The surface this nanobody covers on its target, a DUF2190 domain-containing protein from Sphingomonadales, is made of several β-strands and their neighbouring loops.

Target sequence: MQKKPILTLSVAAAEALTKNRFVSHDGSQTGAGEKAFGVAPYDVAAGEAAPLDVIGTTLLELGGTVTVGMGLKADASGRAVDHGGAGSLNARALQAGAIGDVVEAILIP

Starting nanobody sequence: EVQLVESGGGLVQPGGSLRLSCAASGRTDDIYFMAWFRQAPGQEREFVAGIIWSNGRRLYADSVRGRFTNSRDNSKNTLYLQMNSLRAEDTAVYYCAALLQSAIESGEVSEDSLYWGQGTLVTVSS

Residues are numbered sequentially along each chain, not by an antibody scheme. Every structure here is a prediction, and every effect on binding is computed from the modelled interface, not measured. Each candidate is made from, and compared with, the best design so far, called the baseline.

## Candidate 1: p.Tyr32Met/p.Ile52Glu

Methionine replaces Tyr32 in CDR1, and glutamate replaces Ile52 in CDR2. The starting design cannot be placed reliably on the target, so neither original residue has assignable contacts.

The pair underperforms the start in silico and is dropped. Its placement is also uncertain, so contacts cannot explain the result, and neither mutation can be blamed alone.

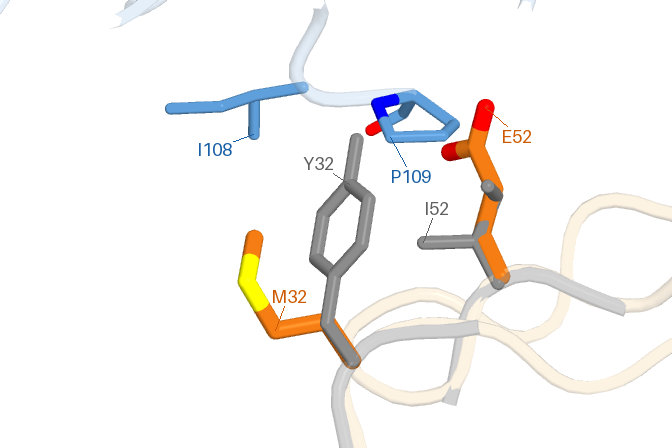
Mutations p.Tyr32Met/p.Ile52Glu near target Ile108 and Pro109, with the old binder laid onto the new pose, old side chains in gray, new ones in orange and target residues in blue. In every panel, a dashed line is a polar contact in that particular model; the text goes by what most predictions agree on, which may be fewer bonds.

## Candidate 2: p.Tyr32Val

Binder Tyr32, still without a defined partner, changes to the smaller, β-branched valine.

The mutation is predicted to be helpful and becomes part of the baseline. The nanobody now has a discernible pose, in which Val32 grazes target Pro109. So faint a contact suggests that removing the bulky ring may matter more than anything valine adds.

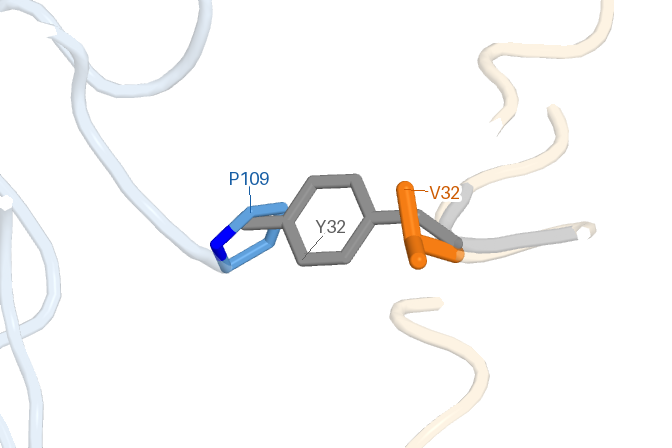
Mutation p.Tyr32Val beside target Pro109, with the old binder superimposed on the new pose.

## Candidate 3: p.Val109Ile

Val109 in CDR3 rests against target Gly56 and Ile106. Isoleucine enlarges it by one carbon.

This candidate underperforms in silico, so valine stays. The isoleucine keeps those contacts and also reaches target Ile6 and Thr57. Touching more of the target need not mean fitting it better, and the added bulk may crowd a space that valine already fills.

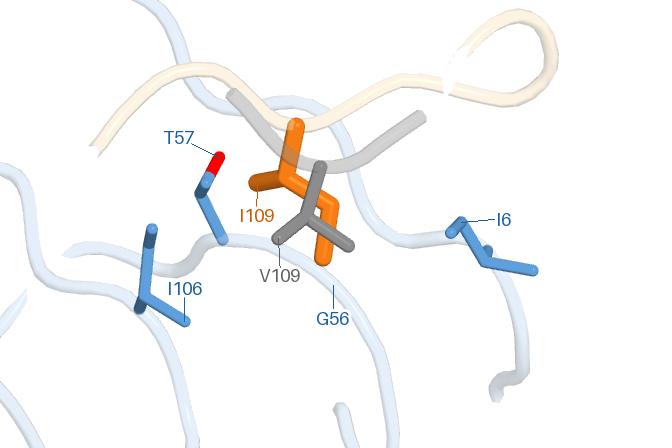
Mutation p.Val109Ile among target Ile6, Gly56, Thr57 and Ile106.

## Candidate 4: p.Leu114Pro

Proline takes the place of Leu114, a CDR3 residue in light contact with target Ile6.

The change is predicted to be very harmful and is discarded. The complex no longer has a reliable pose. Proline restricts the backbone and lacks an amide hydrogen, so a distorted CDR3 is a likelier cause than the loss of a marginal contact.

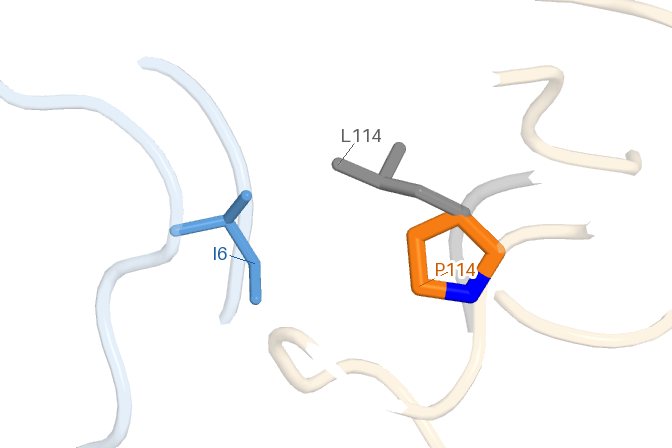
Mutation p.Leu114Pro next to target Ile6.

## Candidate 5: p.Asn55Arg

Asn55 in CDR2, which has no consistent contact with the target, becomes a long, positively charged arginine.

The candidate outperforms the baseline in silico and replaces it. Arg55 lies against target Lys35, although this brings like charges close together. Packing between the aliphatic stems of the side chains may outweigh the repulsion.

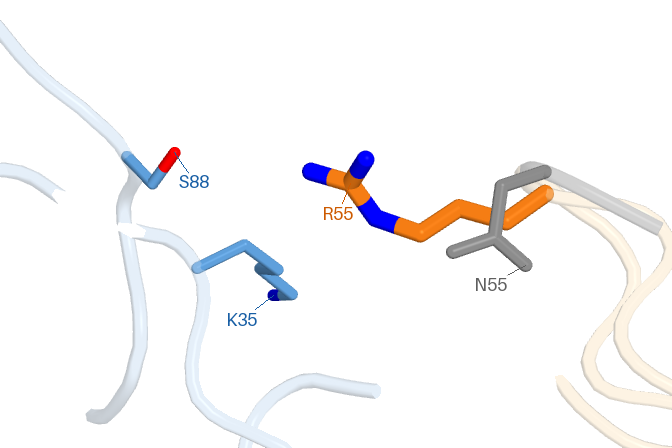
Mutation p.Asn55Arg with target Lys35 and Ser88.

## Candidate 6: p.Arg57Leu

Arg57 in CDR2 sits against target His25 and Phe37. The mutation substitutes the shorter, uncharged leucine.

It is predicted to be helpful and is carried forward. Leu57 meets the same rings, and binder Arg55 no longer holds its charge near target Lys35. A compact nonpolar side chain probably suits this aromatic patch, and reduced repulsion nearby may contribute.

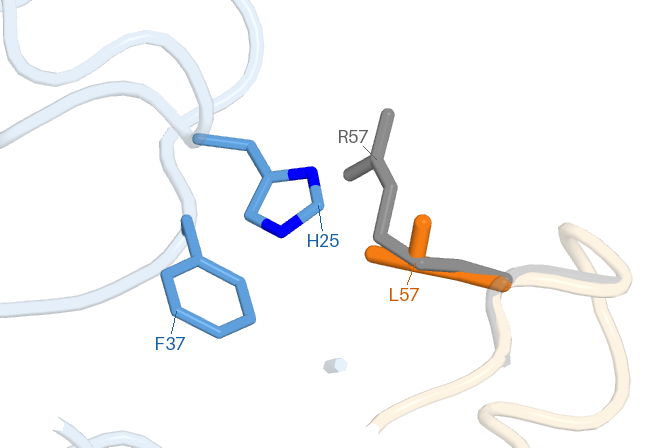
Mutation p.Arg57Leu against target His25 and Phe37.

## Candidate 7: p.Gly107Leu

Leucine replaces Gly107 in CDR3, which only brushes target Leu94 and Ile106.

The result outperforms in silico and becomes the baseline. Binder Leu107 nestles against target Gly69, Arg92, Leu94 and Ile106, while binder Val32 settles onto target Pro109. The new side chain appears to cover a largely nonpolar patch that glycine leaves open.

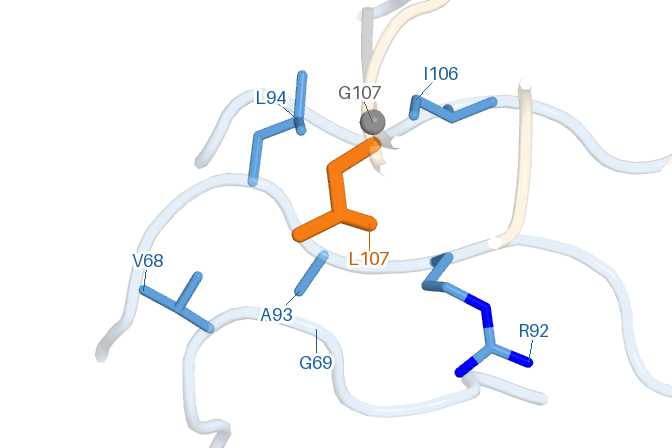
Mutation p.Gly107Leu with target Val68, Gly69, Arg92, Ala93, Leu94 and Ile106.

## Candidate 8: p.Phe33Ile

Phe33 in CDR1 lays its ring against target Leu7 and Ile55. Isoleucine keeps the position hydrophobic but changes its shape.

This candidate underperforms by a wide margin in silico, and phenylalanine is retained. Ile33 still meets target Ile55 but loses Leu7. The reach and flat face of the ring seem necessary to span these strand residues.

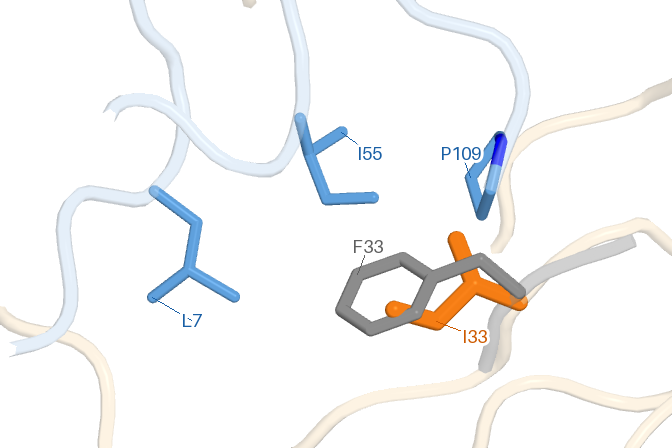
Mutation p.Phe33Ile near target Leu7, Ile55 and Pro109.

## Candidate 9: p.Ser106Arg/p.Ser113Thr

Two CDR3 serines change together, Ser106 to arginine and Ser113 to threonine. Neither serine has a lasting contact with the target.

Together the mutations are predicted to be helpful, and both enter the baseline. Neither new residue engages the target consistently, and binder Val109 loses its packing against target Gly56. The contacts do not explain the gain, which cannot be assigned to either mutation alone.

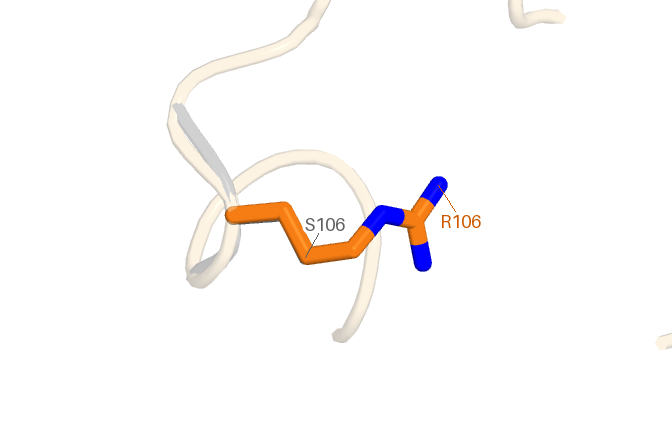
Mutation p.Ser106Arg, with no target residue near enough to draw.

## Candidate 10: p.Ser54Ala

Ser54 in CDR2 skims target Pro109. Changing it to alanine removes its hydroxyl.

The mutation is predicted to be harmless but brings no gain, so the baseline keeps serine. Ala54 has no regular partner on the target, which suggests that the hydroxyl and its faint contact contribute little.

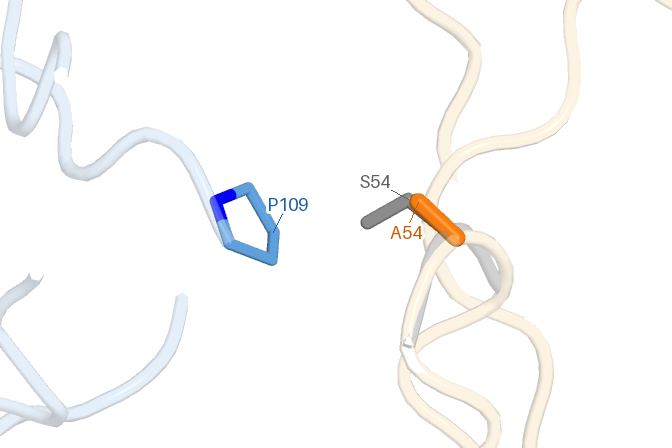
Mutation p.Ser54Ala near target Pro109.

## Candidate 11: p.Arg55Trp

Binder Arg55, by now only in glancing contact with target Lys35, is exchanged for tryptophan.

The candidate performs about level with the baseline in silico, and arginine stays. Trp55 spreads across target Lys35, Ala36 and Phe37. The broader contact does not account for the unchanged result, though the cost of accommodating a large ring may offset its packing.

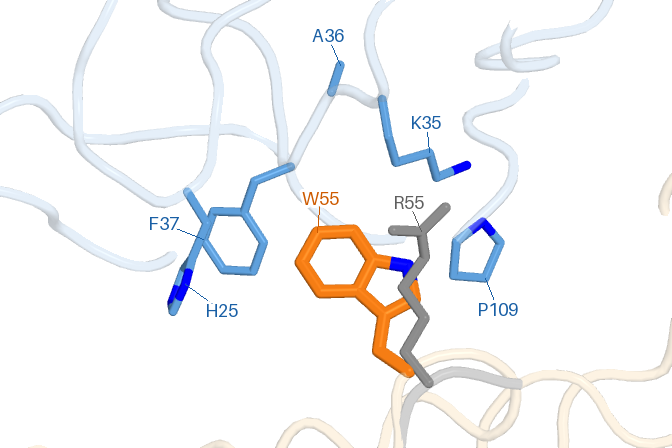
Mutation p.Arg55Trp with target His25, Lys35, Ala36, Phe37 and Pro109.

## Candidate 12: p.Leu107Gln

Glutamine brings a polar amide to the position where binder Leu107 contacts target Gly69, Arg92, Leu94 and Ile106.

The substitution is predicted to be harmful and is not kept. Gln107 holds on to target Leu94 and Ile106 but gives up Gly69 and Arg92, while binder Val109 regains target Gly56. An amide probably matches this patch less well than a branched hydrocarbon, since burying it without a hydrogen-bond partner is costly.

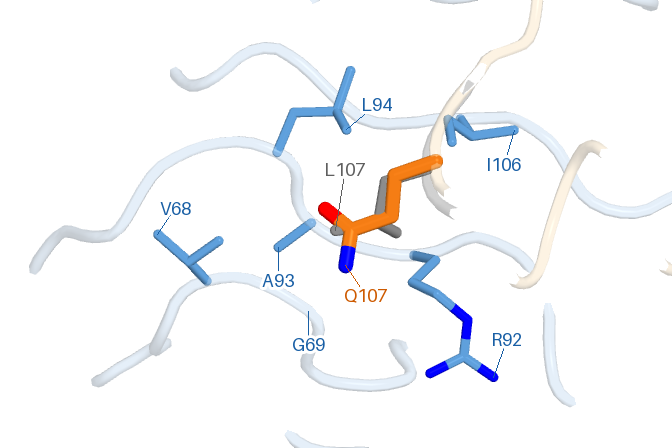
Mutation p.Leu107Gln among target Val68, Gly69, Arg92, Ala93, Leu94 and Ile106.

## Candidate 13: p.Glu108Gln

Glu108 in CDR3 just reaches target Ile106. Glutamine removes its charge while keeping nearly the same shape.

This change is predicted to be harmless, with no advantage, and glutamate remains. Gln108 makes the same light contact, so the charge here seems to matter little.

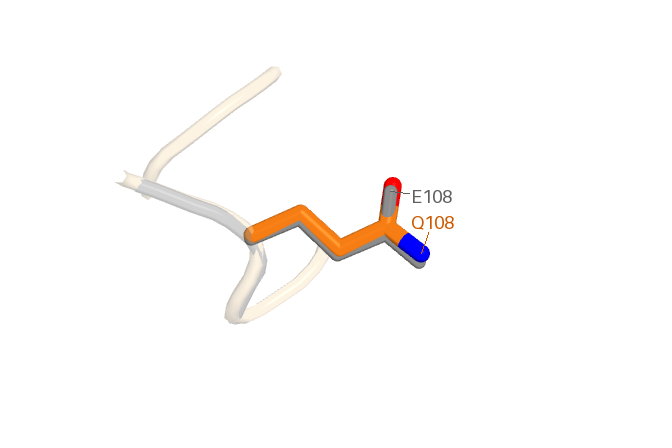
Mutation p.Glu108Gln, with no target residue close enough to be shown.

## Candidate 14: p.Ile104Phe

Ile104 in CDR3 fits against target Arg92, Ile106 and Ile108. It is replaced by the larger, aromatic phenylalanine.

In silico the candidate underperforms, leaving the baseline as it is. Phe104 forms a backbone hydrogen bond with target Arg92 and shifts its packing to target Ile106, Ile108 and Pro109. Meanwhile, binder Val32 loses its packing with target Pro109, as does binder Leu107 with target Leu94. The ring seems to make its contacts at its neighbours' expense.

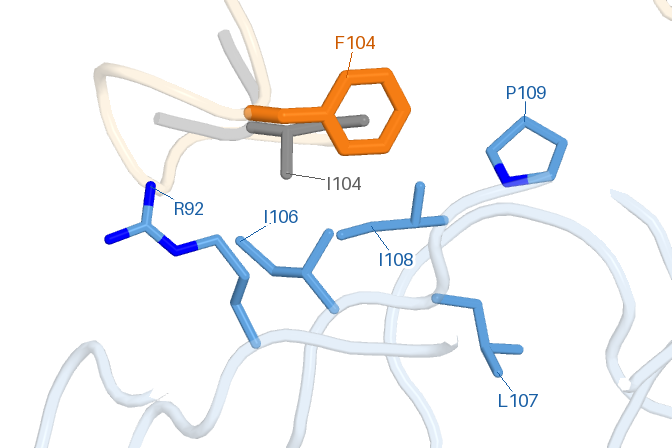
Mutation p.Ile104Phe with target Arg92, Ile106, Leu107, Ile108 and Pro109.

## Candidate 15: p.Ile104Leu/p.Leu107Met

Binder Ile104, which contacts target Arg92, Ile106 and Ile108, becomes leucine. Binder Leu107, which covers target Gly69, Arg92, Leu94 and Ile106, becomes methionine.

The combination is predicted to be harmful, and neither mutation is adopted. Met107 preserves the contacts at its position. Leu104 gains a backbone hydrogen bond with target Arg92 but loses isoleucine's packing, and binder Val32 no longer rests on target Pro109. These losses point toward position 104, although the paired change cannot establish that.

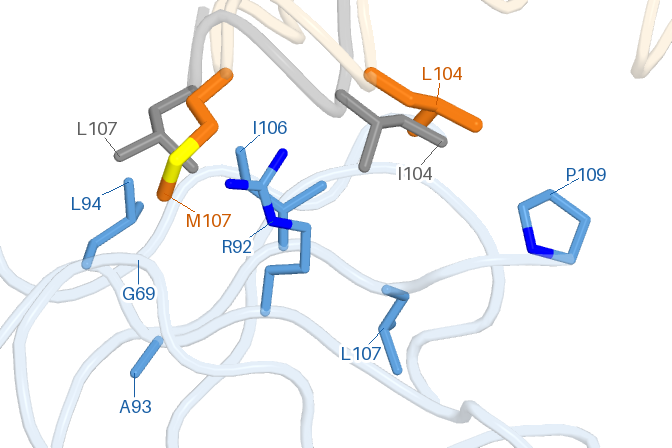
Mutations p.Ile104Leu/p.Leu107Met with target Gly69, Arg92, Ala93, Leu94, Ile106, Leu107 and Pro109.

## Candidate 16: p.Leu107Gly

Binder Leu107, seated against target Gly69, Arg92, Leu94 and Ile106, returns to the glycine of the starting sequence.

The reversion underperforms heavily in silico, so leucine stays. Gly107 has only faint contact with target Leu94 and Ile106. Together with candidates 7 and 12, this supports the inference that the position needs a nonpolar side chain large enough to cover the patch.

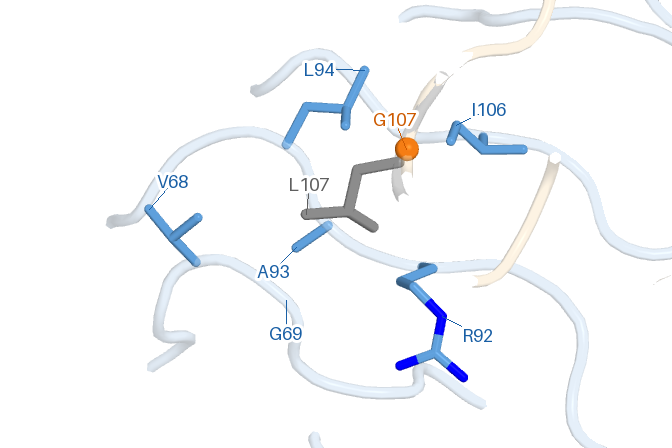
Mutation p.Leu107Gly beside target Val68, Gly69, Arg92, Ala93, Leu94 and Ile106.

## The resulting design

The best design is candidate 9, which carries p.Tyr32Val/p.Asn55Arg/p.Arg57Leu/p.Ser106Arg/p.Gly107Leu/p.Ser113Thr. It far outperforms the starting nanobody in silico, and its interface is predicted with confidence.

Final nanobody sequence: EVQLVESGGGLVQPGGSLRLSCAASGRTDDIVFMAWFRQAPGQEREFVAGIIWSRGLRLYADSVRGRFTNSRDNSKNTLYLQMNSLRAEDTAVYYCAALLQSAIERLEVSEDTLYWGQGTLVTVSS

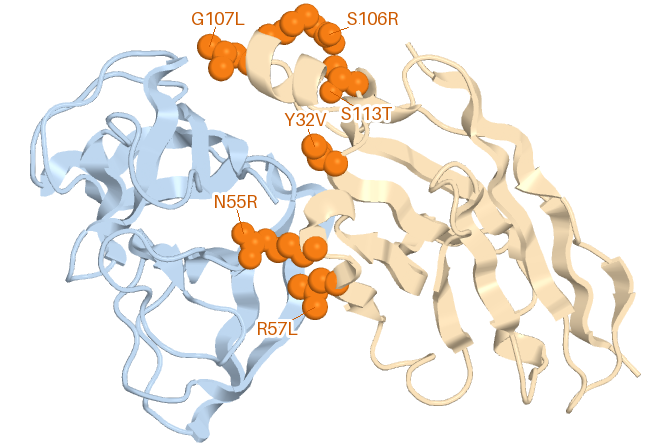
The whole final complex, with the target in pale blue, the binder in pale orange and side chains that differ from the start as orange spheres.

## What the target wants from a binder

The predictions favor closely fitted hydrophobic side chains. In CDR3, they favor isoleucine at 104 against target Arg92, Ile106 and Ile108, and leucine at 107 over target Gly69, Arg92, Leu94 and Ile106. A small valine at binder position 109 also meets target Ile106, while binder Leu114 rests on target Ile6.

In CDR1, the preferred arrangement is an aromatic Phe33 spanning target Leu7 and Ile55, beside a compact Val32 on target Pro109. In CDR2, leucine is favored over arginine at 57, facing target His25 and Phe37. The modelled interface is completed by binder Ile52 on target Pro109, binder Leu59 on target Leu9 and Phe37, and framework Phe47 on target Leu7 and Leu9, though none of these is tested alone.

Binder positions 54, 55 and 108 appear more permissive, although arginine is favored over asparagine at 55. At the main contacts, the predictions argue against proline at binder position 114, isoleucine in place of the ring at 33, glycine or a polar amide at 107, and extra bulk at 104 or 109, even when it reaches more of the target.